# Nanobody changes at the surface of RsmD

The target is the 16S rRNA (guanine(966)-N(2))-methyltransferase RsmD from the Bacteroidota/Chlorobiota group.

Target sequence: MRIITGKLKGRQVRTTKGQQVRPTTDRTKESIFNVIEARLYMDGSMVLDLFAGSGNLGIEAISRGSKHLIAVDKNPTNIKQIDKNAERLGIDHQVRTVCTDVLQYLDGMPIPHHFIFCDPPYQYPQVDELIDKVLNEGWLADSGWFIFEHDIRHDFDDHPNCFFTKRYGRTYVSIFQKHPVDSDTDS

Starting nanobody, numbered sequentially along the chain: QVQLQESGGGSVQAGGSLKLSCAASGRTISNYFMGWFRQAPGQDREFVATITVEGSTYYADSVKGRFTISRDNAKNTGYLQMNSLKPEDTAVYYCAAVSPWDDDSPSLDYYWGQGTQVTVSS

Backbone model:
């Protein structure tokens, strides 16, 4: 997978052997970051990547000016690949990895982040608990966005914190803010 | 490598104040995110407050305006000032720390204290 823009533009993020390449990943990634940068400033931001896989989304954020990435994945092979990518790209000083289960991680000390990316495995069963922990347990900064990739089985149009949903083939992206829609001014 | 010890807990009447301390040893905490978490009996652990390396603070809605997190890097210590205490603030309070900027290790470790009891009587 390739970094689309920023200081690392055109560089490769390598994936682990067992990780499936999604046909819409580059298209989805480009659209996510277009939405972010239309409204928010990424420079100096703190990024959390849940179910990080190769770290593709979090590394793109670093390339676009984010200060620091915490990448969480329970698969130690994925964690090793993220570390290798960060070293190869010269950004290892900006990237921290955590090899643990995402819900277990979210039971730890919250560190507020401006951008939280989350792309759980297909049919992940604890989606509602995951969203609740991110929004209500101190992981999301007041002006932060939670960017959640999901399929058609979930619909967040009526969720009070969800202000954006878009379809990319079989993948949906829903974006949540900490405060209910119409009660907040993004900064 | 970091060890955290909470102190300053105790019993207080509703409307009172307490100040919790979290003394760190083993390493300096100047490059650490620090936070406070609490757990009442039979309930899940609840986020209370965090302070970033740069000094930005963040609070749970239930304590915003009443609690103030701070740190003194010269004393290697974090603090939680708790004002206008309510019976629902009764819990064991845990200090936590994490350093995402440790250049010697790409993996992130979380450190927890043993906890200190806070009891608020009505």
């Amino acid at each position: 997978m390739r970094i689309i823009t920023g200081k690392l533009k055109g560089r490769q993020v390598r994936t682990t052997k067992g990780q499936q390449v999604r046909p819409t990943t580059d298209r989805t990634k480009e659209s996510i970051f277009n939405v972010i940068e239309a409204r928010l400033y990424m420079d100096g931001s703190m990024v959390l990547d849940l179910f990080a896989g190769s770290g593709n989304l979090g590394i793109e954020a670093i390339s676009r000016g984010s200060k620091h990435l915490i990448a969480v994945d329970k698969n130690p092979t994925n964690i090793k690949q993220i570390d290798k990518n960060a070293e190869r790209l010269g950004i290892d000083h900006q990237v921290r990895t955590v090899c643990t289960d995402v819900l277990q991680y979210l039971d730890g000390m919250p560190i507020p982040h401006h951008f939280i990316f989350c792309d759980p495995p297909y049919q992940y069963p604890q989606v509602d608990e995951l969203i609740d922990k991110v929004l209500n347990e101190g992981w999301l900064a007041d002006s932060g966005w939670f960017i959640f990739e999901h399929d058609i089985r979930h619909d967040f149009d009526d969720h009070p914190n969800c202000f954006f949903t878009k379809r990319y083939g079989r993948t949906y992206v829903s974006i949540f803010q900490k405060h209910p829609v119409d009660s907040d001014t993004d900064s | 490598q970091v060890q955290l010890q909470e102190s300053g807990g105790g019993s207080v009447q509703a409307g009172g104040s307490l100040k919790l301390s979290c003394a760190a040893s083993g390493r300096t905490i100047s490059n650490y995110f620090m936070g406070w978490f609490r757990q009442a009996p039979g309930q899940d652990r609840e986020f209370v407050a965090t302070i970033t390396v740069e000094g930005s603070t963040y609070y749970a809605d239930s304590v915003k305006g009443r609690f103030t997190i701070s740190r003194d890097n010269a004393k290697n210590t974090g603090y939680l000032q708790m004002n206008s205490l309510k019976p629902e603030d009764t819990a064991v309070y845990y200090c936590a720390a994490v350093s995402p900027w440790d250049d010697d290790s790409p993996s992130l470790d979380y450190y927890w204290g043993q906890g200190t009891q806070v009891t608020v009587s009505s």

Every structure and outcome here comes from computational prediction, with no binding measured in the laboratory.

## Tyr58→Gln and Asp102→Asn

What happens when the binder's CDR2 Tyr58 becomes glutamine and its CDR3 Asp102 becomes asparagine? The starting design has no reliable placement on the target, so neither old residue has known partners.

The mutant is a better predicted binder and becomes the current lead. Gln58 rests on target Gly138 and hydrogen-bonds to Lys178 and the backbone of Leu140, while the backbone of Asn102 bonds to target Arg96. Glutamine's flexible amide plausibly suits these polar partners, but the two changes arrive together and neither can take the credit alone.

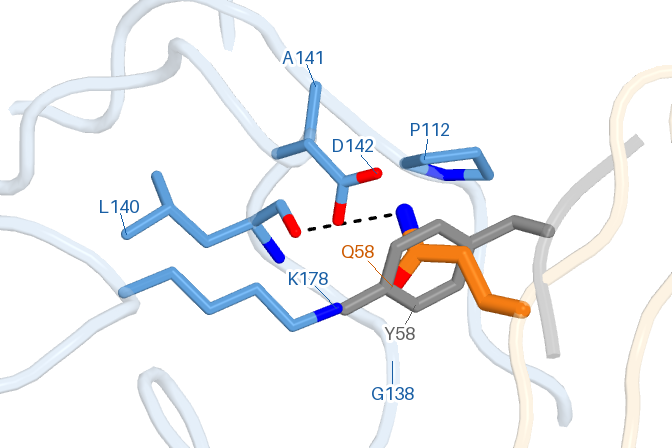
Tyr58→Gln, with the old side chain in gray, the new in orange, and target residues including Gly138, Leu140 and Lys178 in blue. Here and below, any dashes link polar atoms that lie close in one sampled model; a bond that most other predictions lack is treated as absent in the text.

## Pro100→Gly

Binder Pro100, in CDR3, lies against target Ile111 and makes a backbone hydrogen bond to Arg96. How does glycine fare here?

It gives a poorer predicted binder that cannot be placed with confidence. Glycine keeps a backbone but loses the ring, which probably both supplies nonpolar contact and holds the loop in shape.

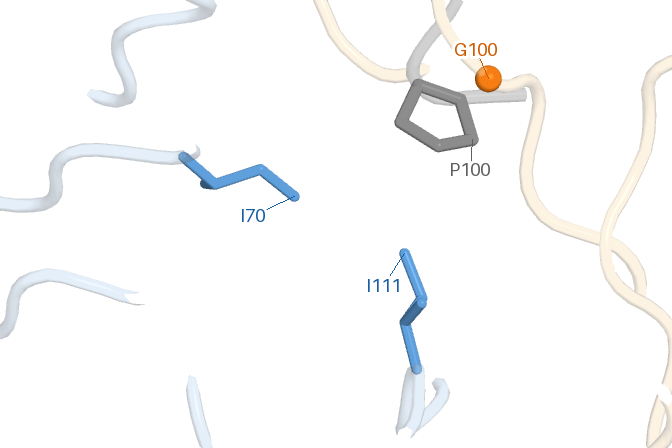
Pro100→Gly beside target Ile70 and Ile111.

## Tyr110→Leu

Tyr110 of CDR3 covers Gly108 and Met109 in a target loop. What does leucine do in its place?

The result is a poorer predicted binder, with an uncertain position on the target. Leucine is shorter and has no polar tip, so the site may want more than a hydrophobic surface.

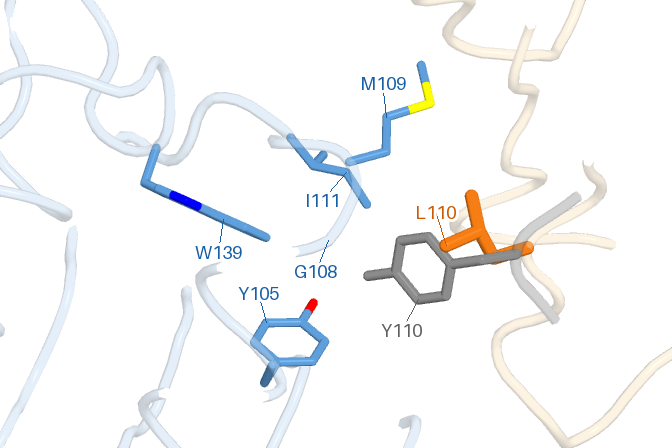
Tyr110→Leu near target Tyr105, Gly108 and Met109.

## Ser105→Leu

The binder's Ser105, also in CDR3, hydrogen-bonds to target Arg96 through its backbone. What follows when its side chain becomes leucine?

This mutant is a poorer predicted binder and has no dependable docking arrangement. A backbone bond does not require serine, so the contact alone does not explain this. A small polar residue may help the loop adopt its shape.

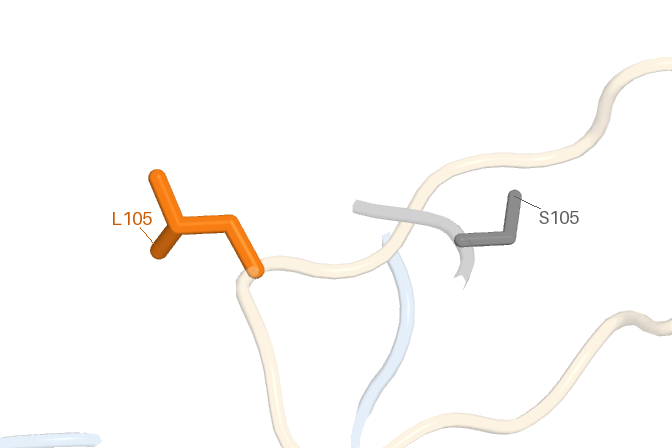
Ser105→Leu, laid onto the current lead's pose.

## Ala96→Gln and Ala97→Arg

Binder Ala96 and Ala97, at the base of CDR3, only graze target Met109. How do longer, polar glutamine and arginine behave there?

Together they make a far poorer predicted binder, and the model no longer settles on a complex. They could crowd the methionine or disturb the nanobody's own packing, though their separate effects are unknown.

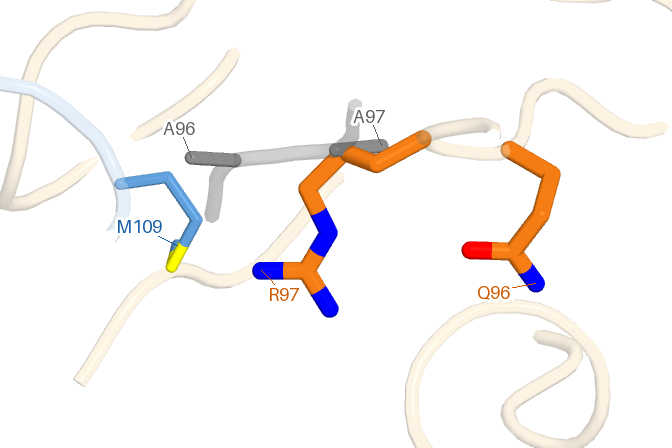
Ala96→Gln and Ala97→Arg next to target Met109.

## Ala97→Pro and Pro100→Tyr

Binder Ala97 brushes target Met109, while Pro100 meets Ile111 and bonds to Arg96. What if position 97 takes proline and position 100 takes tyrosine?

A far poorer predicted binder results, without a trustworthy placement. Proline removes a backbone hydrogen-bond donor at the foot of CDR3, and tyrosine replaces a compact ring with a bulky one. Either could reshape the loop.

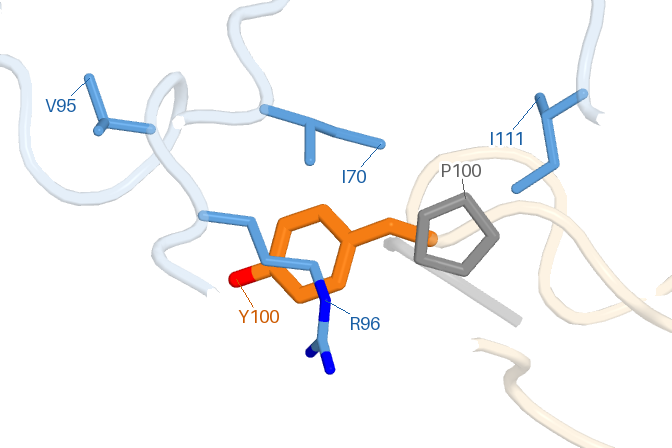
Pro100→Tyr near target Ile70, Val95, Arg96 and Ile111.

## Gly35→Ile

Gly35, at the end of the binder's CDR1, makes marginal contact with target Met109. What comes of putting isoleucine there?

The mutant is a far poorer predicted binder, and its orientation is unresolved. A light contact need not mean spare room: a branched side chain may collide with the target or with neighboring binder residues.

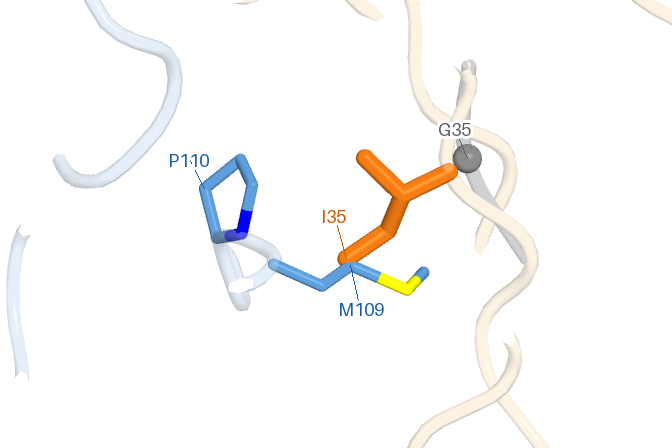
Gly35→Ile, laid onto the current lead's pose beside target Met109 and Pro110.

## Thr50→Trp

In CDR2, Thr50 sits against target Pro110. How does tryptophan compare?

It yields a poorer predicted binder with no firm position. Aromatic rings often stack well on proline, but this one is probably too large for the space that threonine occupies.

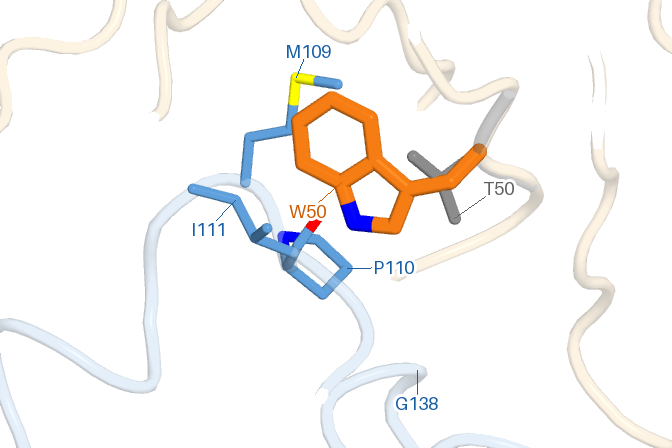
Thr50→Trp, laid onto the current lead's pose near target Met109, Pro110, Ile111 and Gly138.

## Gly35→Ala

What about alanine at binder position 35, where glycine just reaches target Met109?

Even one methyl group makes a poorer predicted binder and leaves the docking uncertain. The setback is smaller than with isoleucine, consistent with a tight site where added bulk is increasingly costly.

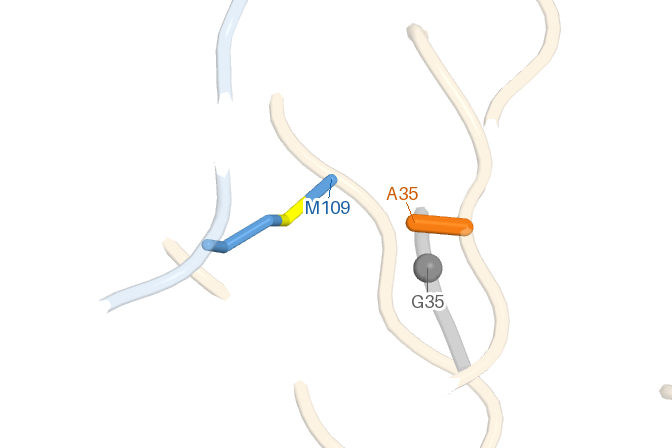
Gly35→Ala beside target Met109.

## Leu108→Ile

Leu108 of CDR3 leans on Ile70 and Val98 in the target's strands. What is the effect of its isomer, isoleucine?

This is a better predicted binder, and it takes over as the current lead. Ile108 keeps both contacts and adds one with target Arg96. Moving the branch point probably fits the same nonpolar volume more closely to the strand surface.

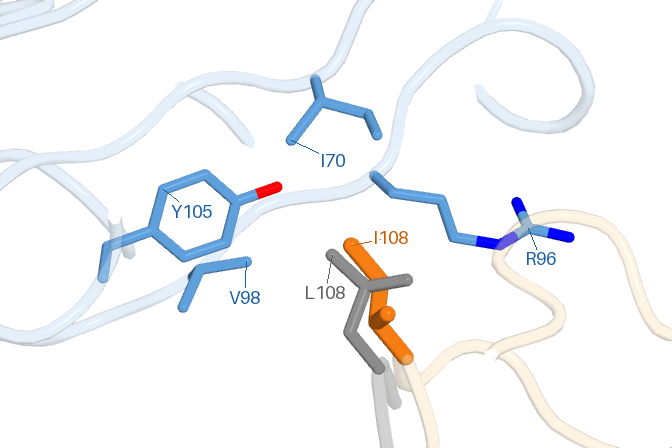
Leu108→Ile among target Ile70, Arg96, Val98 and Tyr105.

## Val98→Leu

The binder's own Val98, in CDR3, nestles against target Met109 and Ile111. How does leucine do here?

The change produces a far poorer predicted binder with no reliable placement. The chemistry is still hydrophobic, so the likely problem is shape, with the extra carbon upsetting a snug fit.

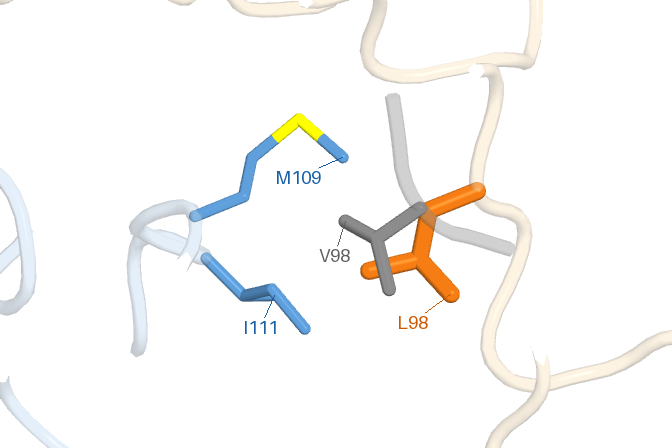
Binder Val98→Leu against target Met109 and Ile111.

## Ser105→Tyr

In the current lead, binder Ser105 has only a faint contact with target Arg96. What happens with tyrosine?

The mutant is a far poorer predicted binder, and the model cannot confidently dock it. So slight a contact does not account for that. As with leucine, a large side chain may disrupt the conformation of CDR3.

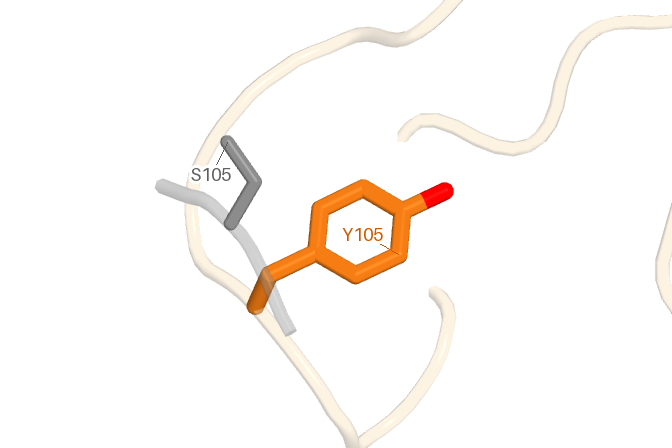
Ser105→Tyr in the binder, with no target residue close enough to draw.

## Thr52→Val

Binder Thr52, in CDR2, touches target Pro112. What does swapping its hydroxyl for a methyl group do?

Valine gives a far poorer predicted binder whose position is unsettled. The two residues are nearly the same shape, so packing on proline offers no clear explanation. The hydroxyl may support CDR2 itself.

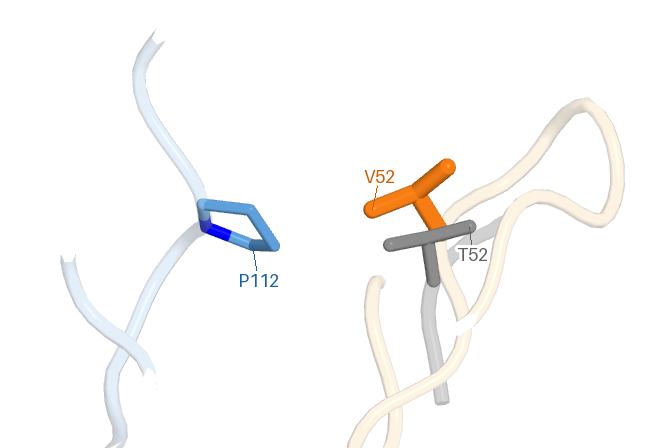
Thr52→Val beside target Pro112.

## Tyr110→Gln

Binder Tyr110 now hydrogen-bonds to target Tyr105 and lies on Met109. How does glutamine fare at this position?

It makes a far better predicted binder, which becomes the current lead. Gln110 gives up the bond to target Tyr105, but packs along Gly108 and Met109 and hydrogen-bonds to the Met109 backbone. A slender side chain with an amide tip seems well matched to this loop's exposed backbone. Leucine, tried in an earlier lead, could offer no such bond.

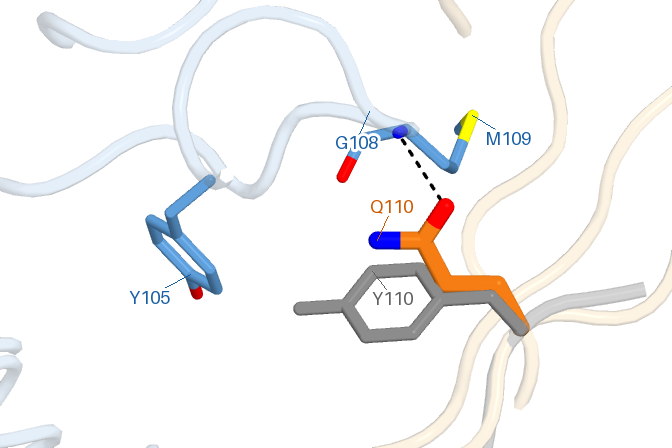
Tyr110→Gln near target Tyr105, Gly108 and Met109.

## Tyr32→Phe

Tyr32, in CDR1, has no consistent partner on the target. What follows from removing its hydroxyl?

The mutant is about as good a predicted binder as the current lead, which stays in place. Phe32 also makes no lasting contact, and although binder Pro100 loses touch with target Ile70, the hydroxyl appears to matter little.

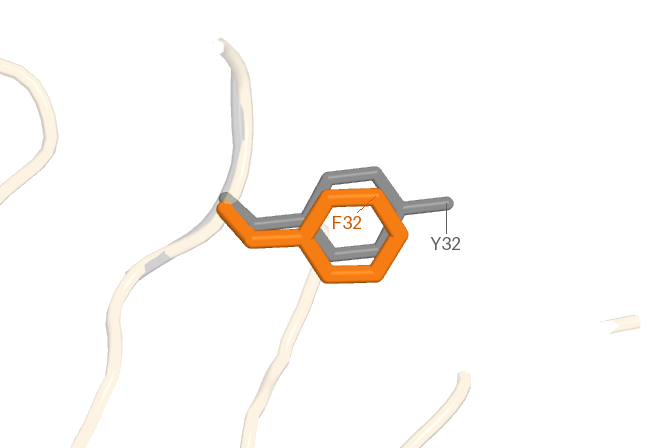
Tyr32→Phe in the binder, with no target residue close enough to draw.

## Phe33→Ile and Met34→Val

In CDR1, Phe33 spans target Ile111 and Pro112, while Met34 skims Met109. What do isoleucine and valine do in their places?

The pair makes a poorer predicted binder. Ile33 meets target Met109 and Ile111 but not Pro112, and Val34 still only skims Met109. Binder Phe47 and Thr52 lose their contacts with target Pro110 and Pro112, respectively. Gln58 trades its bond to the Leu140 backbone for packing and a bond at target Asn136. The binder seems to shift away from the prolines, though this mutant cannot show which change is responsible.

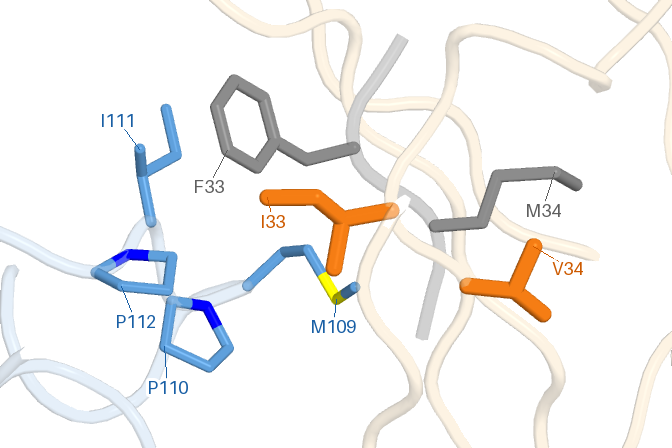
Phe33→Ile and Met34→Val along target Met109, Pro110, Ile111 and Pro112.

## Met34→Val

What does valine do alone at binder position 34, where methionine scarcely reaches target Met109?

By itself it also gives a poorer predicted binder. Its own contact stays marginal, but binder Pro100 separates from target Ile70, and Ile108 from target Val98. This position usually faces the nanobody core, so the effect is probably indirect. The previous result therefore cannot be pinned on Phe33→Ile.

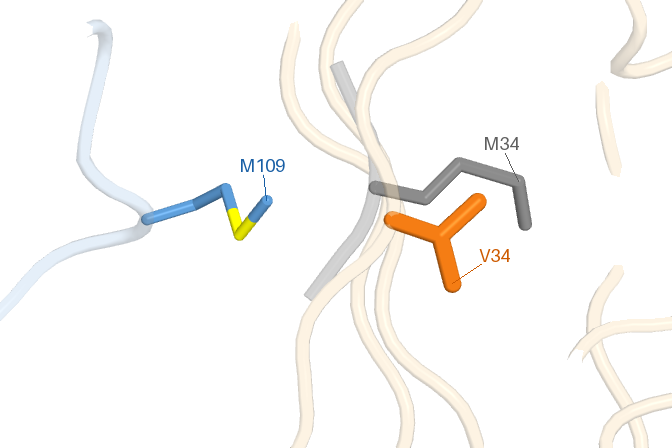
Met34→Val near target Met109.

## Val98→Ile and Pro100→Trp

Binder Val98 contacts target Met109 and Ile111, and Pro100 contacts Ile70 and Ile111 while bonding to Arg96. How do isoleucine at 98 and tryptophan at 100 compare?

The mutant is a far poorer predicted binder. Ile98 keeps valine's partners, whereas Trp100 lies on target Met46 and Ile70 and loses both Ile111 and the Arg96 bond. Binder Trp101 also leaves target Met46, and Ile108 leaves target Val98. The added bulk probably displaces CDR3, although the two changes are not tested apart.

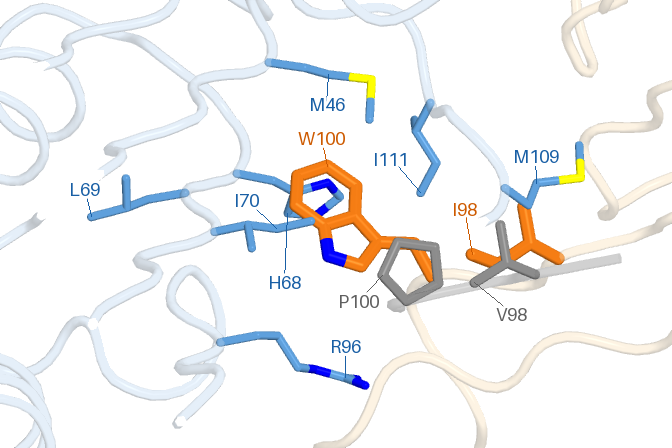
Val98→Ile and Pro100→Trp among target residues including Met46, Ile70, Arg96, Met109 and Ile111.

## What this target wants from a binder

The best design carries Tyr58→Gln, Asp102→Asn, Leu108→Ile and Tyr110→Gln. It is a far better predicted binder than the start, with a confidently modelled interface.

Final sequence: QVQLQESGGGSVQAGGSLKLSCAASGRTISNYFMGWFRQAPGQDREFVATITVEGSTQYADSVKGRFTISRDNAKNTGYLQMNSLKPEDTAVYYCAAVSPWNDDSPSIDQYWGQGTQVTVSS

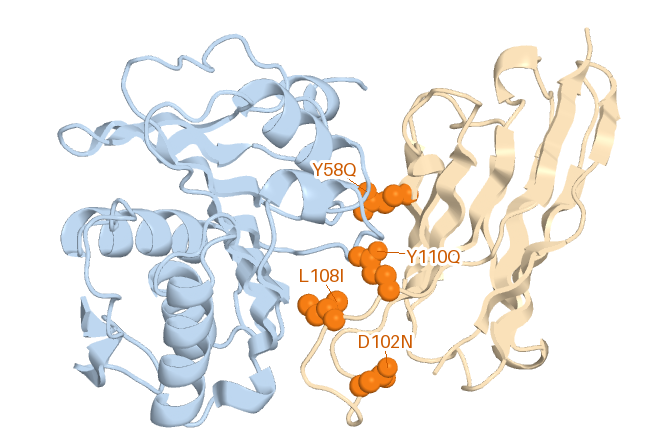
The final complex, with the target in pale blue, the binder in pale orange and the side chains that differ from the start as orange spheres.

The predictions favor close nonpolar packing around the target loop from Gly108 to Pro112. The binder supplies aromatic rings at Phe33, Phe37 and Phe47, and compact side chains at Thr50, Thr52, Ala96 and Val98.

On the target's strands, they favor proline at binder position 100 and isoleucine at 108, both against Ile70. The backbones of binder Pro100 and Pro106 bond to target Arg96. Binder Trp101, never varied, covers target Met46, His68, Leu69 and Gln94 through Arg96, and hydrogen-bonds to His68.

Where target loops offer backbone partners, the predictions favor glutamine. This is clearest for binder Gln110 at Met109, while Gln58, which reaches Leu140 and Lys178, is only ever introduced alongside Asn102.

They disfavor extra bulk at binder positions 35, 50, 98 and 105, replacing Pro100, putting long polar residues at 96 and 97 together, and substituting valine for Met34 or Thr52. A residue that hardly touches the target may still be shaping the loops that do.